The target is the Peptidase M15A C-terminal domain-containing protein from Nostoc.

Target sequence: MNLIHELCTCSNTYRKHEDLIKNPYPENPESTVALIYLISEIIQPTINKFGLENFKLTYGFCSKDLLRFLKREGSRICPEVDQHLAYEINNRGNYYCKHQGSACDFQVVGIDSRKVIDYLKTLNYDSIYYYGSDKPVHVSWAEAPRRKIWEFTASNTPRPYSNFQAF

Starting minibinder sequence: MEELVRQYFDVLSDEQVDELHDIAEKYKDDPDELRKKLRKFNVKVYKELAKSKEAALLLAEFQIAFVELLREDPERLLELFDEAFNQ

Structure prediction before any mutation:
């Protein structure tokens, strides 16, 4: 398995619209290297912990072509805060994302996402988003990690993650 | 993972292997600075060597293997450098 390829091509949007999203890969080598560190420091340890057969990527790298497609379809994507864009550079030579790094969304089949987050907290993570016990988890990597964990409510207003241990 | 690192050293120039070794030795006790210097080296190598999509994917596998070996067994990695220098 080539994890760079998987991160670039795993989203449902890319798979449904391959003929319209011509380049799913990074254009900036800094993005590729950020994905290498996301893999080495976060994804591979998580796979080792929970098993490859249970690990499912649902989103990863957002290429410039994927971004263009999402905007054309009316998506409310905010590139300036979206670490899935990694280190990609707009036509004016500026990074899209204000906080450069890399990110993925994944689910561990059959495992409560709170338990997945308990493990991710031991790794060199930048940010983690919790959406519910049966939902994918978002995790990012950055060179200067913020180590912030957010919980998203039904109102879509993020709150600091509160972990009650329901052992 | 060791074999991928040996292959990585084979595609790098002698000067690139020397630079990579210097980074690993000089910053072995400073993980934050090591990561910073290694990231810059990796980007530079990517720009020079990844001339096709296939080469880019292969080079990424080499760099992943190197970063993982450096994290898991840095003493073994230094032995692989010694092997490369004694060829």
């Amino acid at each position: 398995m080539n994890l760079i390829h998987e991160l670039c091509t795993c989203s449902n949007t890319y798979r449904k619209h391959e003929d319209l999203i011509k380049n799913p890969y990074p254009e900036n080598p800094e993005s590729t290297v950020a994905l290498i560190y996301l893999i080495s420091e976060i994804i591979q340890p998580t796979i080792n912990k929970f098993g490859l057969e249970n690990f499912k990527l649902t989103y990863g790298f957002c290429s410039k072509d994927l971004l263009r497609f999402l905007k054309r379809e009316g998506s409310r994507i905010c590139p300036e805060v979206d670490q899935h864009l990694a280190y990609e550079i707009n036509n004016r030579g500026n990074y899209y994302c204000k906080h450069q790094g890399s990110a993925c969304d994944f689910q561990v089949v059959g495992i409560d996402s709170r338990k997945v987050i308990d493990y991710l907290k031991t790794l060199n993570y930048d940010s983690i988003y919790y959406y519910g016990s049966d939902k994918p988890v978002h995790v990012s990597w950055a060179e200067a990690p913020r180590r912030k964990i957010w919980e998203f409510t039904a109102s879509n207003t993020p709150r600091p993650y509160s972990n009650f241990q329901a052992f | 993972m060791e074999e991928l690192v040996r292959q990585y050293f084979d595609v790098l120039s002698d000067e690139q292997v020397d630079e990579l070794h210097d980074i690993a030795e000089k910053y072995k006790d400073d993980p934050d600075e090591l990561r910073k210097k290694l990231r810059k080296f990796n980007v530079k190598v990517y720009k020079e060597l990844a001339k096709s999509k296939e080469a880019a994917l292969l080079l990424a596998e080499f760099q992943i293997a190197f970063v993982e070996l450096l994290r898991e067994d840095p003493e073994r990695l230094l032995e692989l450098f010694d092997e490369a220098f004694n060829q």

Every structure and every change in binding described here is computed rather than measured.

## Mutant 1: V67→W

Binder V67, in helix 4, rests against target Y37. Could V67→W give the binder a tighter predicted hold?

No, a much looser one. The mutant cannot be placed reliably on the target, perhaps because tryptophan is too bulky for the space valine fills. The starting design remains the parent sequence.

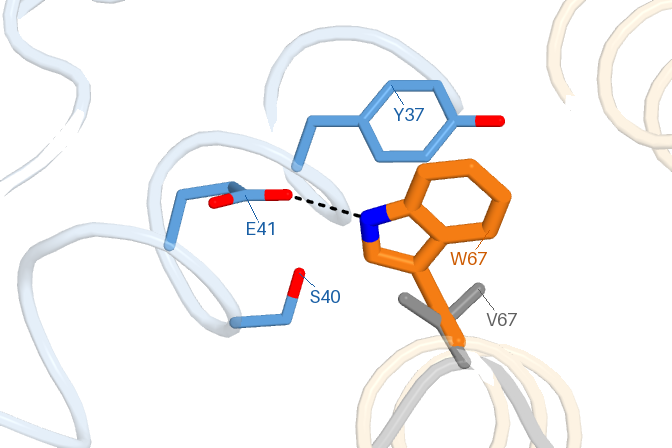
V67→W beside target Y37, S40 and E41, with the old side chain gray, the new one orange and target residues blue. In every panel, a dashed line is a polar contact in that particular model; the description keeps to bonds found in a majority of the models.

## Mutant 2: N42→T and L57→Q

Binder N42, in helix 3, touches target V33, and binder L57, in helix 4, touches target I4. Is predicted binding worse after N42→T and L57→Q than with the parent sequence?

Yes, far worse, and neither is kept. No dependable bound structure emerges. Polar glutamine may suit isoleucine poorly, but either substitution could be responsible.

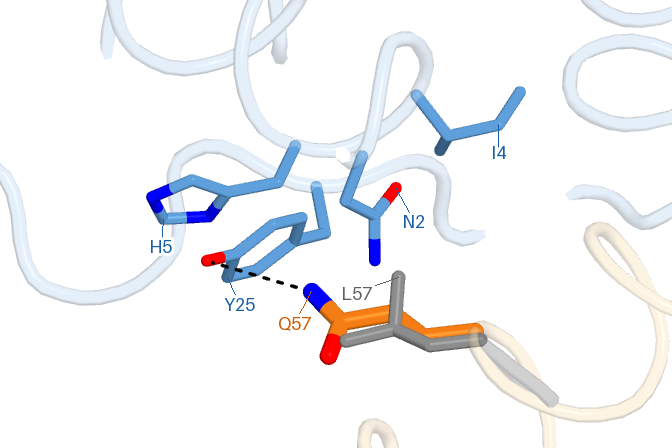
L57→Q with target N2, I4, H5 and Y25.

## Mutant 3: A60→Y

Binder A60, in helix 4, sits against target I36. Would you expect A60→Y to loosen the modelled hold?

Yes, it loosens greatly, so the parent sequence stands. The binder's placement becomes uncertain, possibly because a large, rigid ring does not fit here.

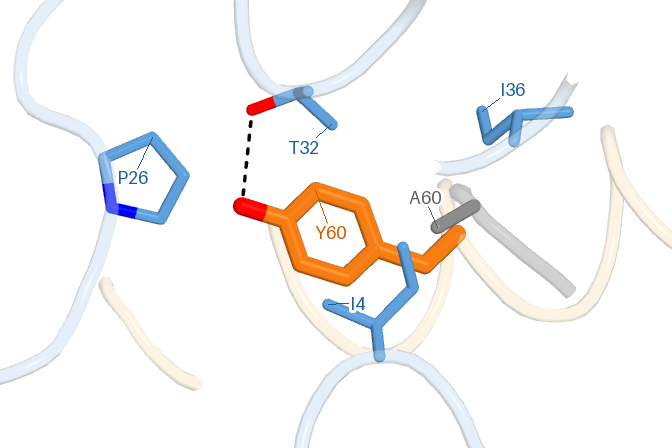
A60→Y with target I4, P26, T32 and I36.

## Mutant 4: V43→E and L57→M

Binder V43, in helix 3, nestles against target P29, E30 and V33, while binder L57 meets target I4. Could V43→E with L57→M tighten the predicted hold?

No, it is far looser, and both are dropped. The new contacts cannot be trusted. Glutamate might repel target E30, though its effect cannot be separated from methionine's.

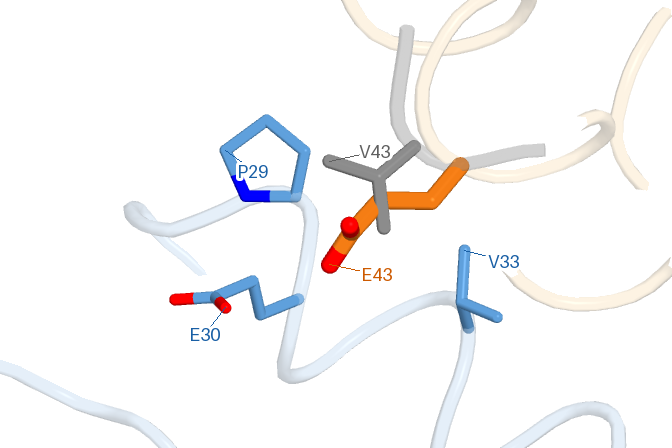
V43→E laid onto the parent's pose, with target P29, E30 and V33.

## Mutant 5: K53→Y

Binder K53, in helix 4, lies against target Y25. Does K53→Y make a worse predicted binder than the parent sequence?

Yes, it is predicted to bind worse, so lysine stays. The tyrosine only grazes target H5 and Y25. The binder shifts, gaining contacts with target Y37 and V33 but losing some with P29 and E143. A stiff ring may settle here less easily than flexible lysine.

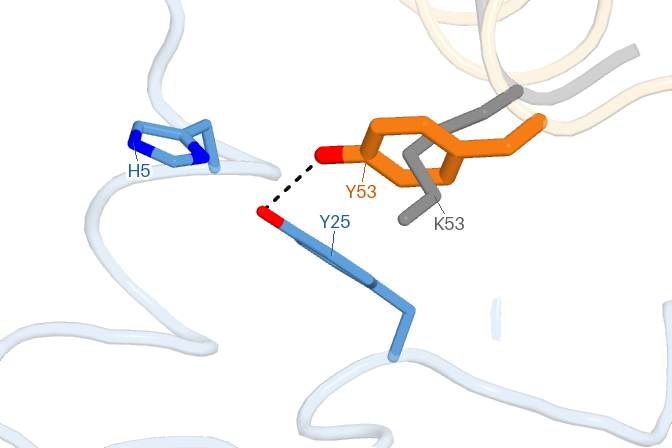
K53→Y with target H5 and Y25.

## Mutant 6: V43→A

V43→A trims the binder side chain that meets target P29, E30 and V33. Would you expect a looser computed hold?

Yes, much looser, and valine is retained. No convincing complex results. Alanine adds neither charge nor bulk, so lost hydrophobic packing is the likely cause.

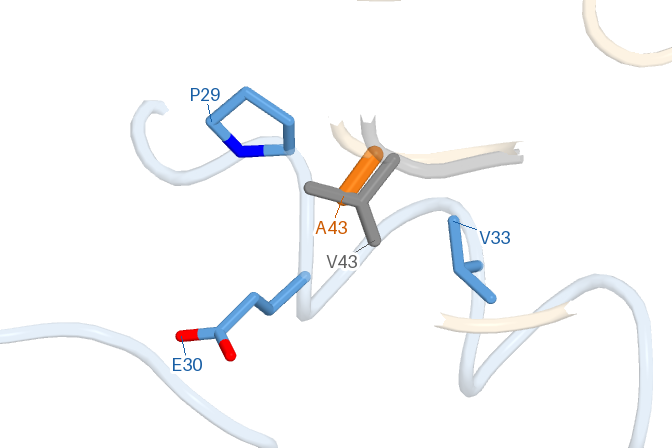
V43→A with target P29, E30 and V33.

## Mutant 7: K40→R and A60→S

Binder K40, in helix 3, has no lasting target contact, while binder A60 touches target I36. Could K40→R with A60→S give a tighter predicted hold?

Yes, a far tighter one, and this becomes the parent sequence. Binder R40 forms a salt bridge with target E30, while the serine just brushes target T32 and I36. Binder N42 trades its contact with target V33 for a hydrogen bond to target Y37, and binder I64 gains a backbone hydrogen bond to target S40. The new charge pair plausibly helps, but neither substitution can be credited alone.

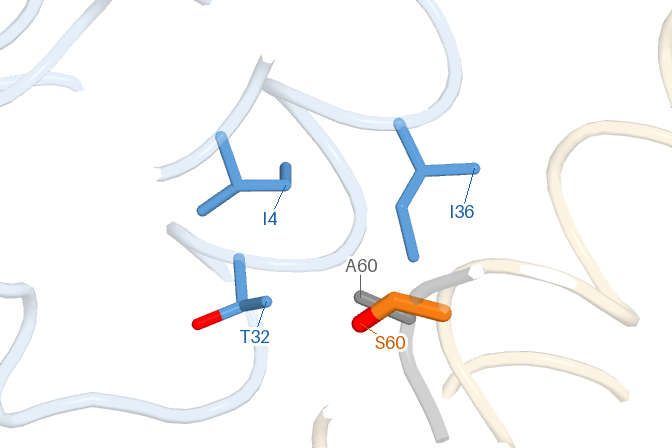
A60→S with target I4, T32 and I36.

## Mutant 8: V43→N

Binder V43 now rests on target E30 and V33. Is predicted binding worse after V43→N than with the new parent sequence?

Yes, far worse, so valine stays. The bound arrangement is uncertain. Asparagine is near valine in size but polar, which, alongside the alanine result, suggests this spot needs nonpolar bulk.

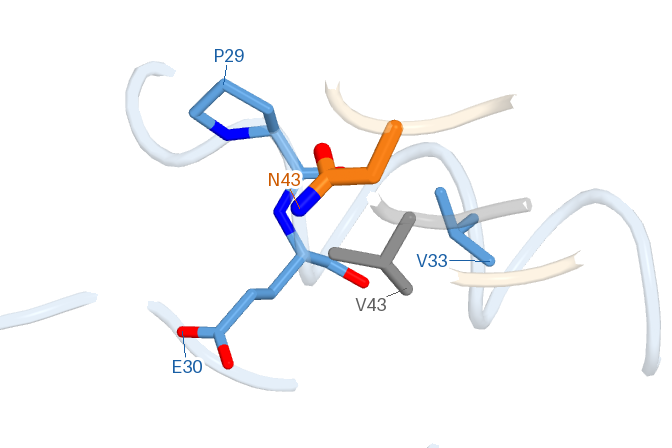
V43→N with target P29, E30 and V33.

## Mutant 9: N42→L

Binder N42 hydrogen-bonds to target Y37. Would you expect N42→L to loosen the modelled hold?

Yes, it loosens, and the parent sequence is kept. Leucine leans on target V33 and Y37, while binder Y46 loses touch with target V33. The added packing apparently does not repay the lost hydrogen bond and neighboring contact.

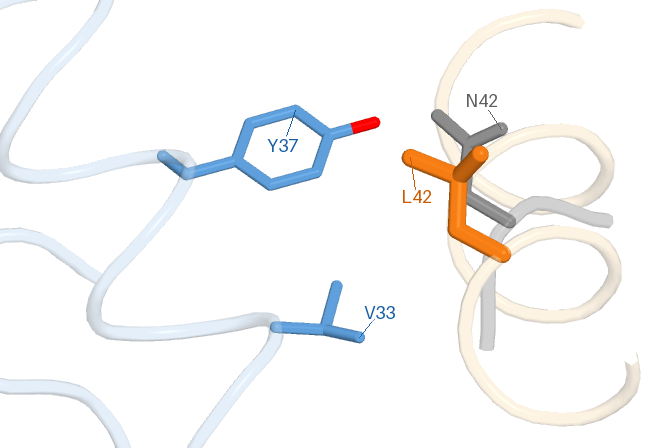
N42→L with target V33 and Y37.

## Mutant 10: S60→Q

Binder S60 only skims target T32 and I36. Could S60→Q give a tighter predicted hold?

Yes, a tighter one, and Q60 joins the parent sequence. Glutamine settles against target I4 and T32, and binder K36 regains a contact with target E143 that mutant 7 lost. A slender, flexible side chain probably reaches surface that serine cannot, without the crowding suspected for tyrosine.

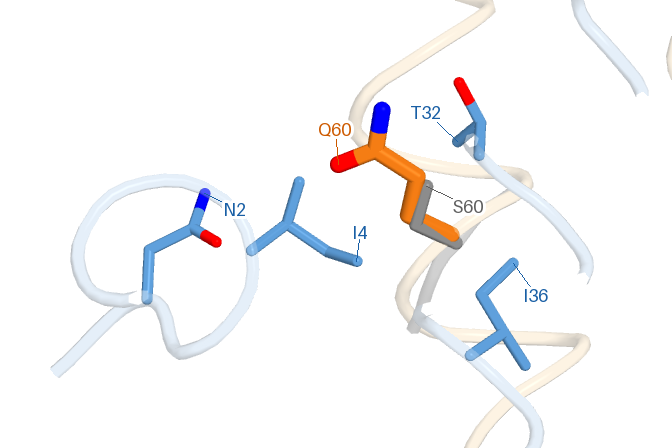
S60→Q with target N2, I4, T32 and I36.

## Mutant 11: N42→L alongside Q60

In this parent sequence, binder N42 still hydrogen-bonds to target Y37. Does N42→L make a worse predicted binder here?

Yes, a far worse one, so asparagine remains. Leucine again meets target V33 and Y37, and binder Y46 again loses target V33. Binder V67 gains contact with target I36, but binder R39 loses a salt bridge to target E30. Both leucine mutants suggest that asparagine's hydrogen bond matters.

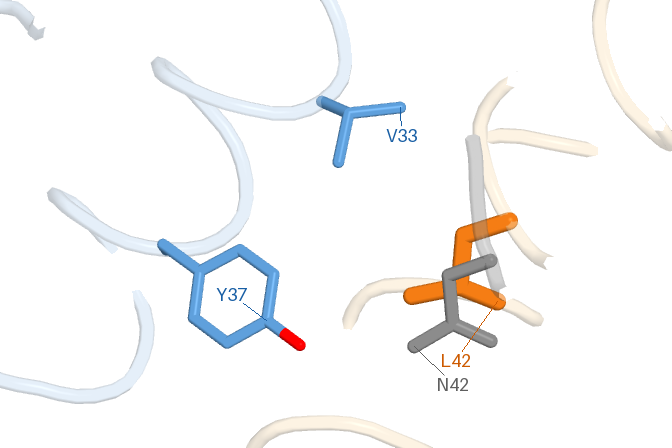
N42→L beside target V33 and Y37.

## Mutant 12: R35→A and Y46→Q

In helix 3, binder R35 forms a salt bridge with target E41, and binder Y46 covers target P29, T32 and V33. Would you expect R35→A with Y46→Q to loosen the computed hold?

Yes, it loosens sharply, and neither is carried forward. The mutant has no reliable position on the target. A charge pair and an aromatic surface vanish together, and either loss might explain the result.

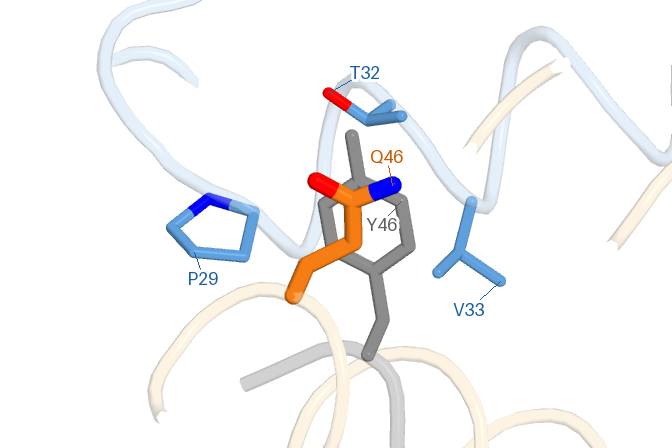
Y46→Q with target P29, T32 and V33.

## Mutant 13: K36→N

Binder K36, in helix 3, lies against target E143. Could K36→N tighten the predicted hold?

No, it is much looser, so lysine is kept. Asparagine finds no consistent partner, and the binder shifts. Binder R39 leaves target E30 and E143 for E41, which loses its salt bridge with binder R35. Lysine's length and charge may help align the helix with these glutamates.

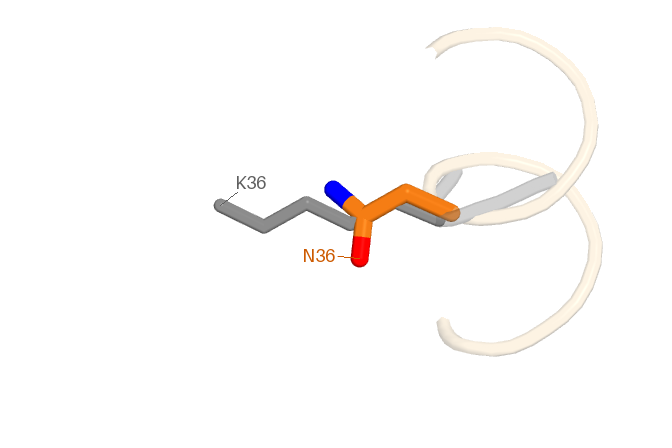
K36→N, with the parent binder laid onto the new pose and no target residue close enough to draw.

## Mutant 14: R39→F

Binder R39, in helix 3, forms salt bridges with target E30 and E143, touches target Y37 and W141, and makes a backbone hydrogen bond to Y37. Is predicted binding worse after R39→F than with the parent sequence?

No, it is better, and F39 enters the parent sequence. Phenylalanine keeps the backbone bond and fits among target V33, A34, Y37, Y87, W141 and E143. Binder R35 gains contacts with target W141 and the A142 backbone, and binder K36 reaches target A144. Filling this largely hydrophobic, aromatic patch seems to outweigh the lost salt bridges.

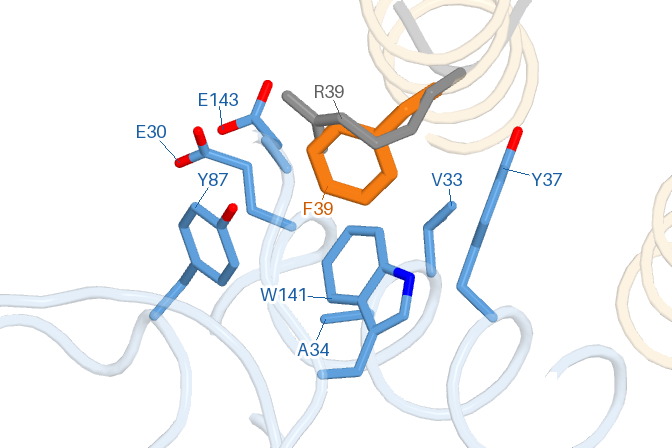
R39→F with target E30, V33, A34, Y37, Y87, W141 and E143.

## Mutant 15: R35→Y and R40→H

Binder R35 pairs with target E41, touches target W141 and hydrogen-bonds to the target backbone at A142 and E143. Binder R40 now forms salt bridges with target E30 and E143. Would you expect R35→Y with R40→H to loosen the modelled hold?

No, it is about unchanged, and the parent sequence stands. Tyrosine lies against target Y37, W141 and E143 and hydrogen-bonds to target E41, N124 and W141. Histidine hydrogen-bonds to target E143. These contacts may compensate for the salt bridges, or one substitution may offset the other.

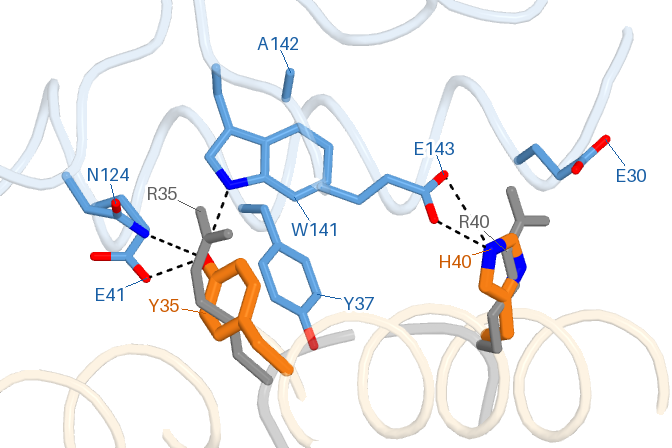
R35→Y and R40→H with target E30, Y37, E41, N124, W141, A142 and E143.

## Mutant 16: R71→M

Binder R71, in helix 4, hydrogen-bonds to the backbone of target S40 and touches target E41 and P45. Could R71→M give a tighter predicted hold?

No, the hold stays similar, and arginine is retained. Methionine touches only target E41. Binder R35 picks up target P145, while binder Q60 loses target I4. The arginine's hydrogen bond appears dispensable.

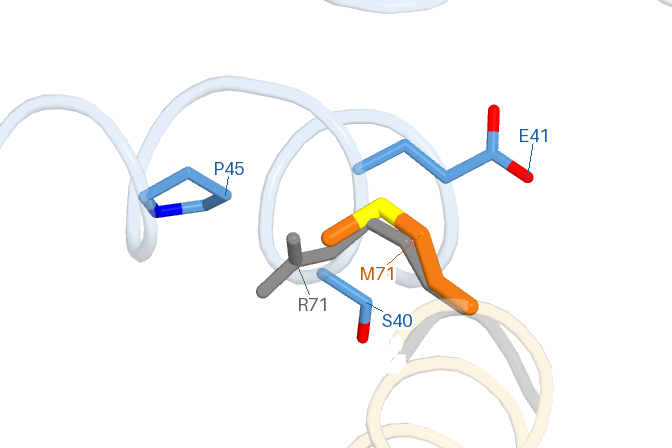
R71→M with target S40, E41 and P45.

## What the predictions favor

Mutant 14 is the best design overall. It carries R39→F, K40→R and A60→Q relative to the start and is predicted to bind far better, with a confidently modelled interface.

Final sequence: MEELVRQYFDVLSDEQVDELHDIAEKYKDDPDELRKKLFRFNVKVYKELAKSKEAALLLQEFQIAFVELLREDPERLLELFDEAFNQ

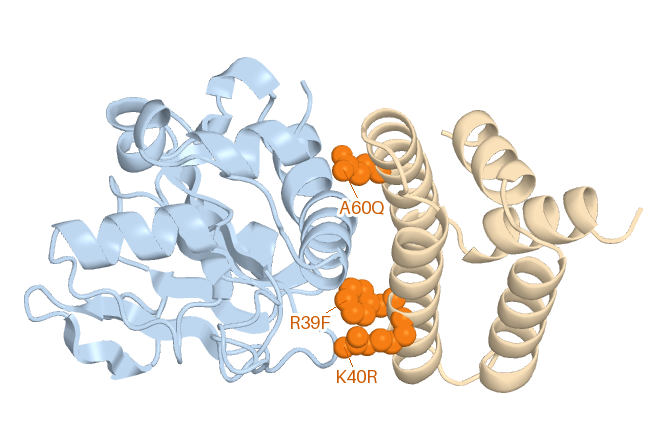
The final complex, with the target pale blue, the binder pale orange and the changed side chains F39, R40 and Q60 as orange spheres.

The predictions favor a hydrophobic center on binder helix 3: phenylalanine at 39 against target Y37, Y87 and W141, and valine at 43 against target V33. Binder Y46 extends this surface, though it is never changed alone. Around that center, they favor asparagine at 42 to hydrogen-bond with target Y37 and a long, positive lysine at 36 beside target E143. Arginines at binder 35 and 40 pair with target glutamates, although tyrosine and histidine together do about as well.

On binder helix 4, the predictions favor flexible glutamine at 60, reaching target I4, T32 and I36, and compact valine at 67, while 71 accepts arginine or methionine. They argue against the aromatic rings tried at binder 53, 60 and 67, leucine at 42, asparagine at 36, and a smaller or polar side chain at 43.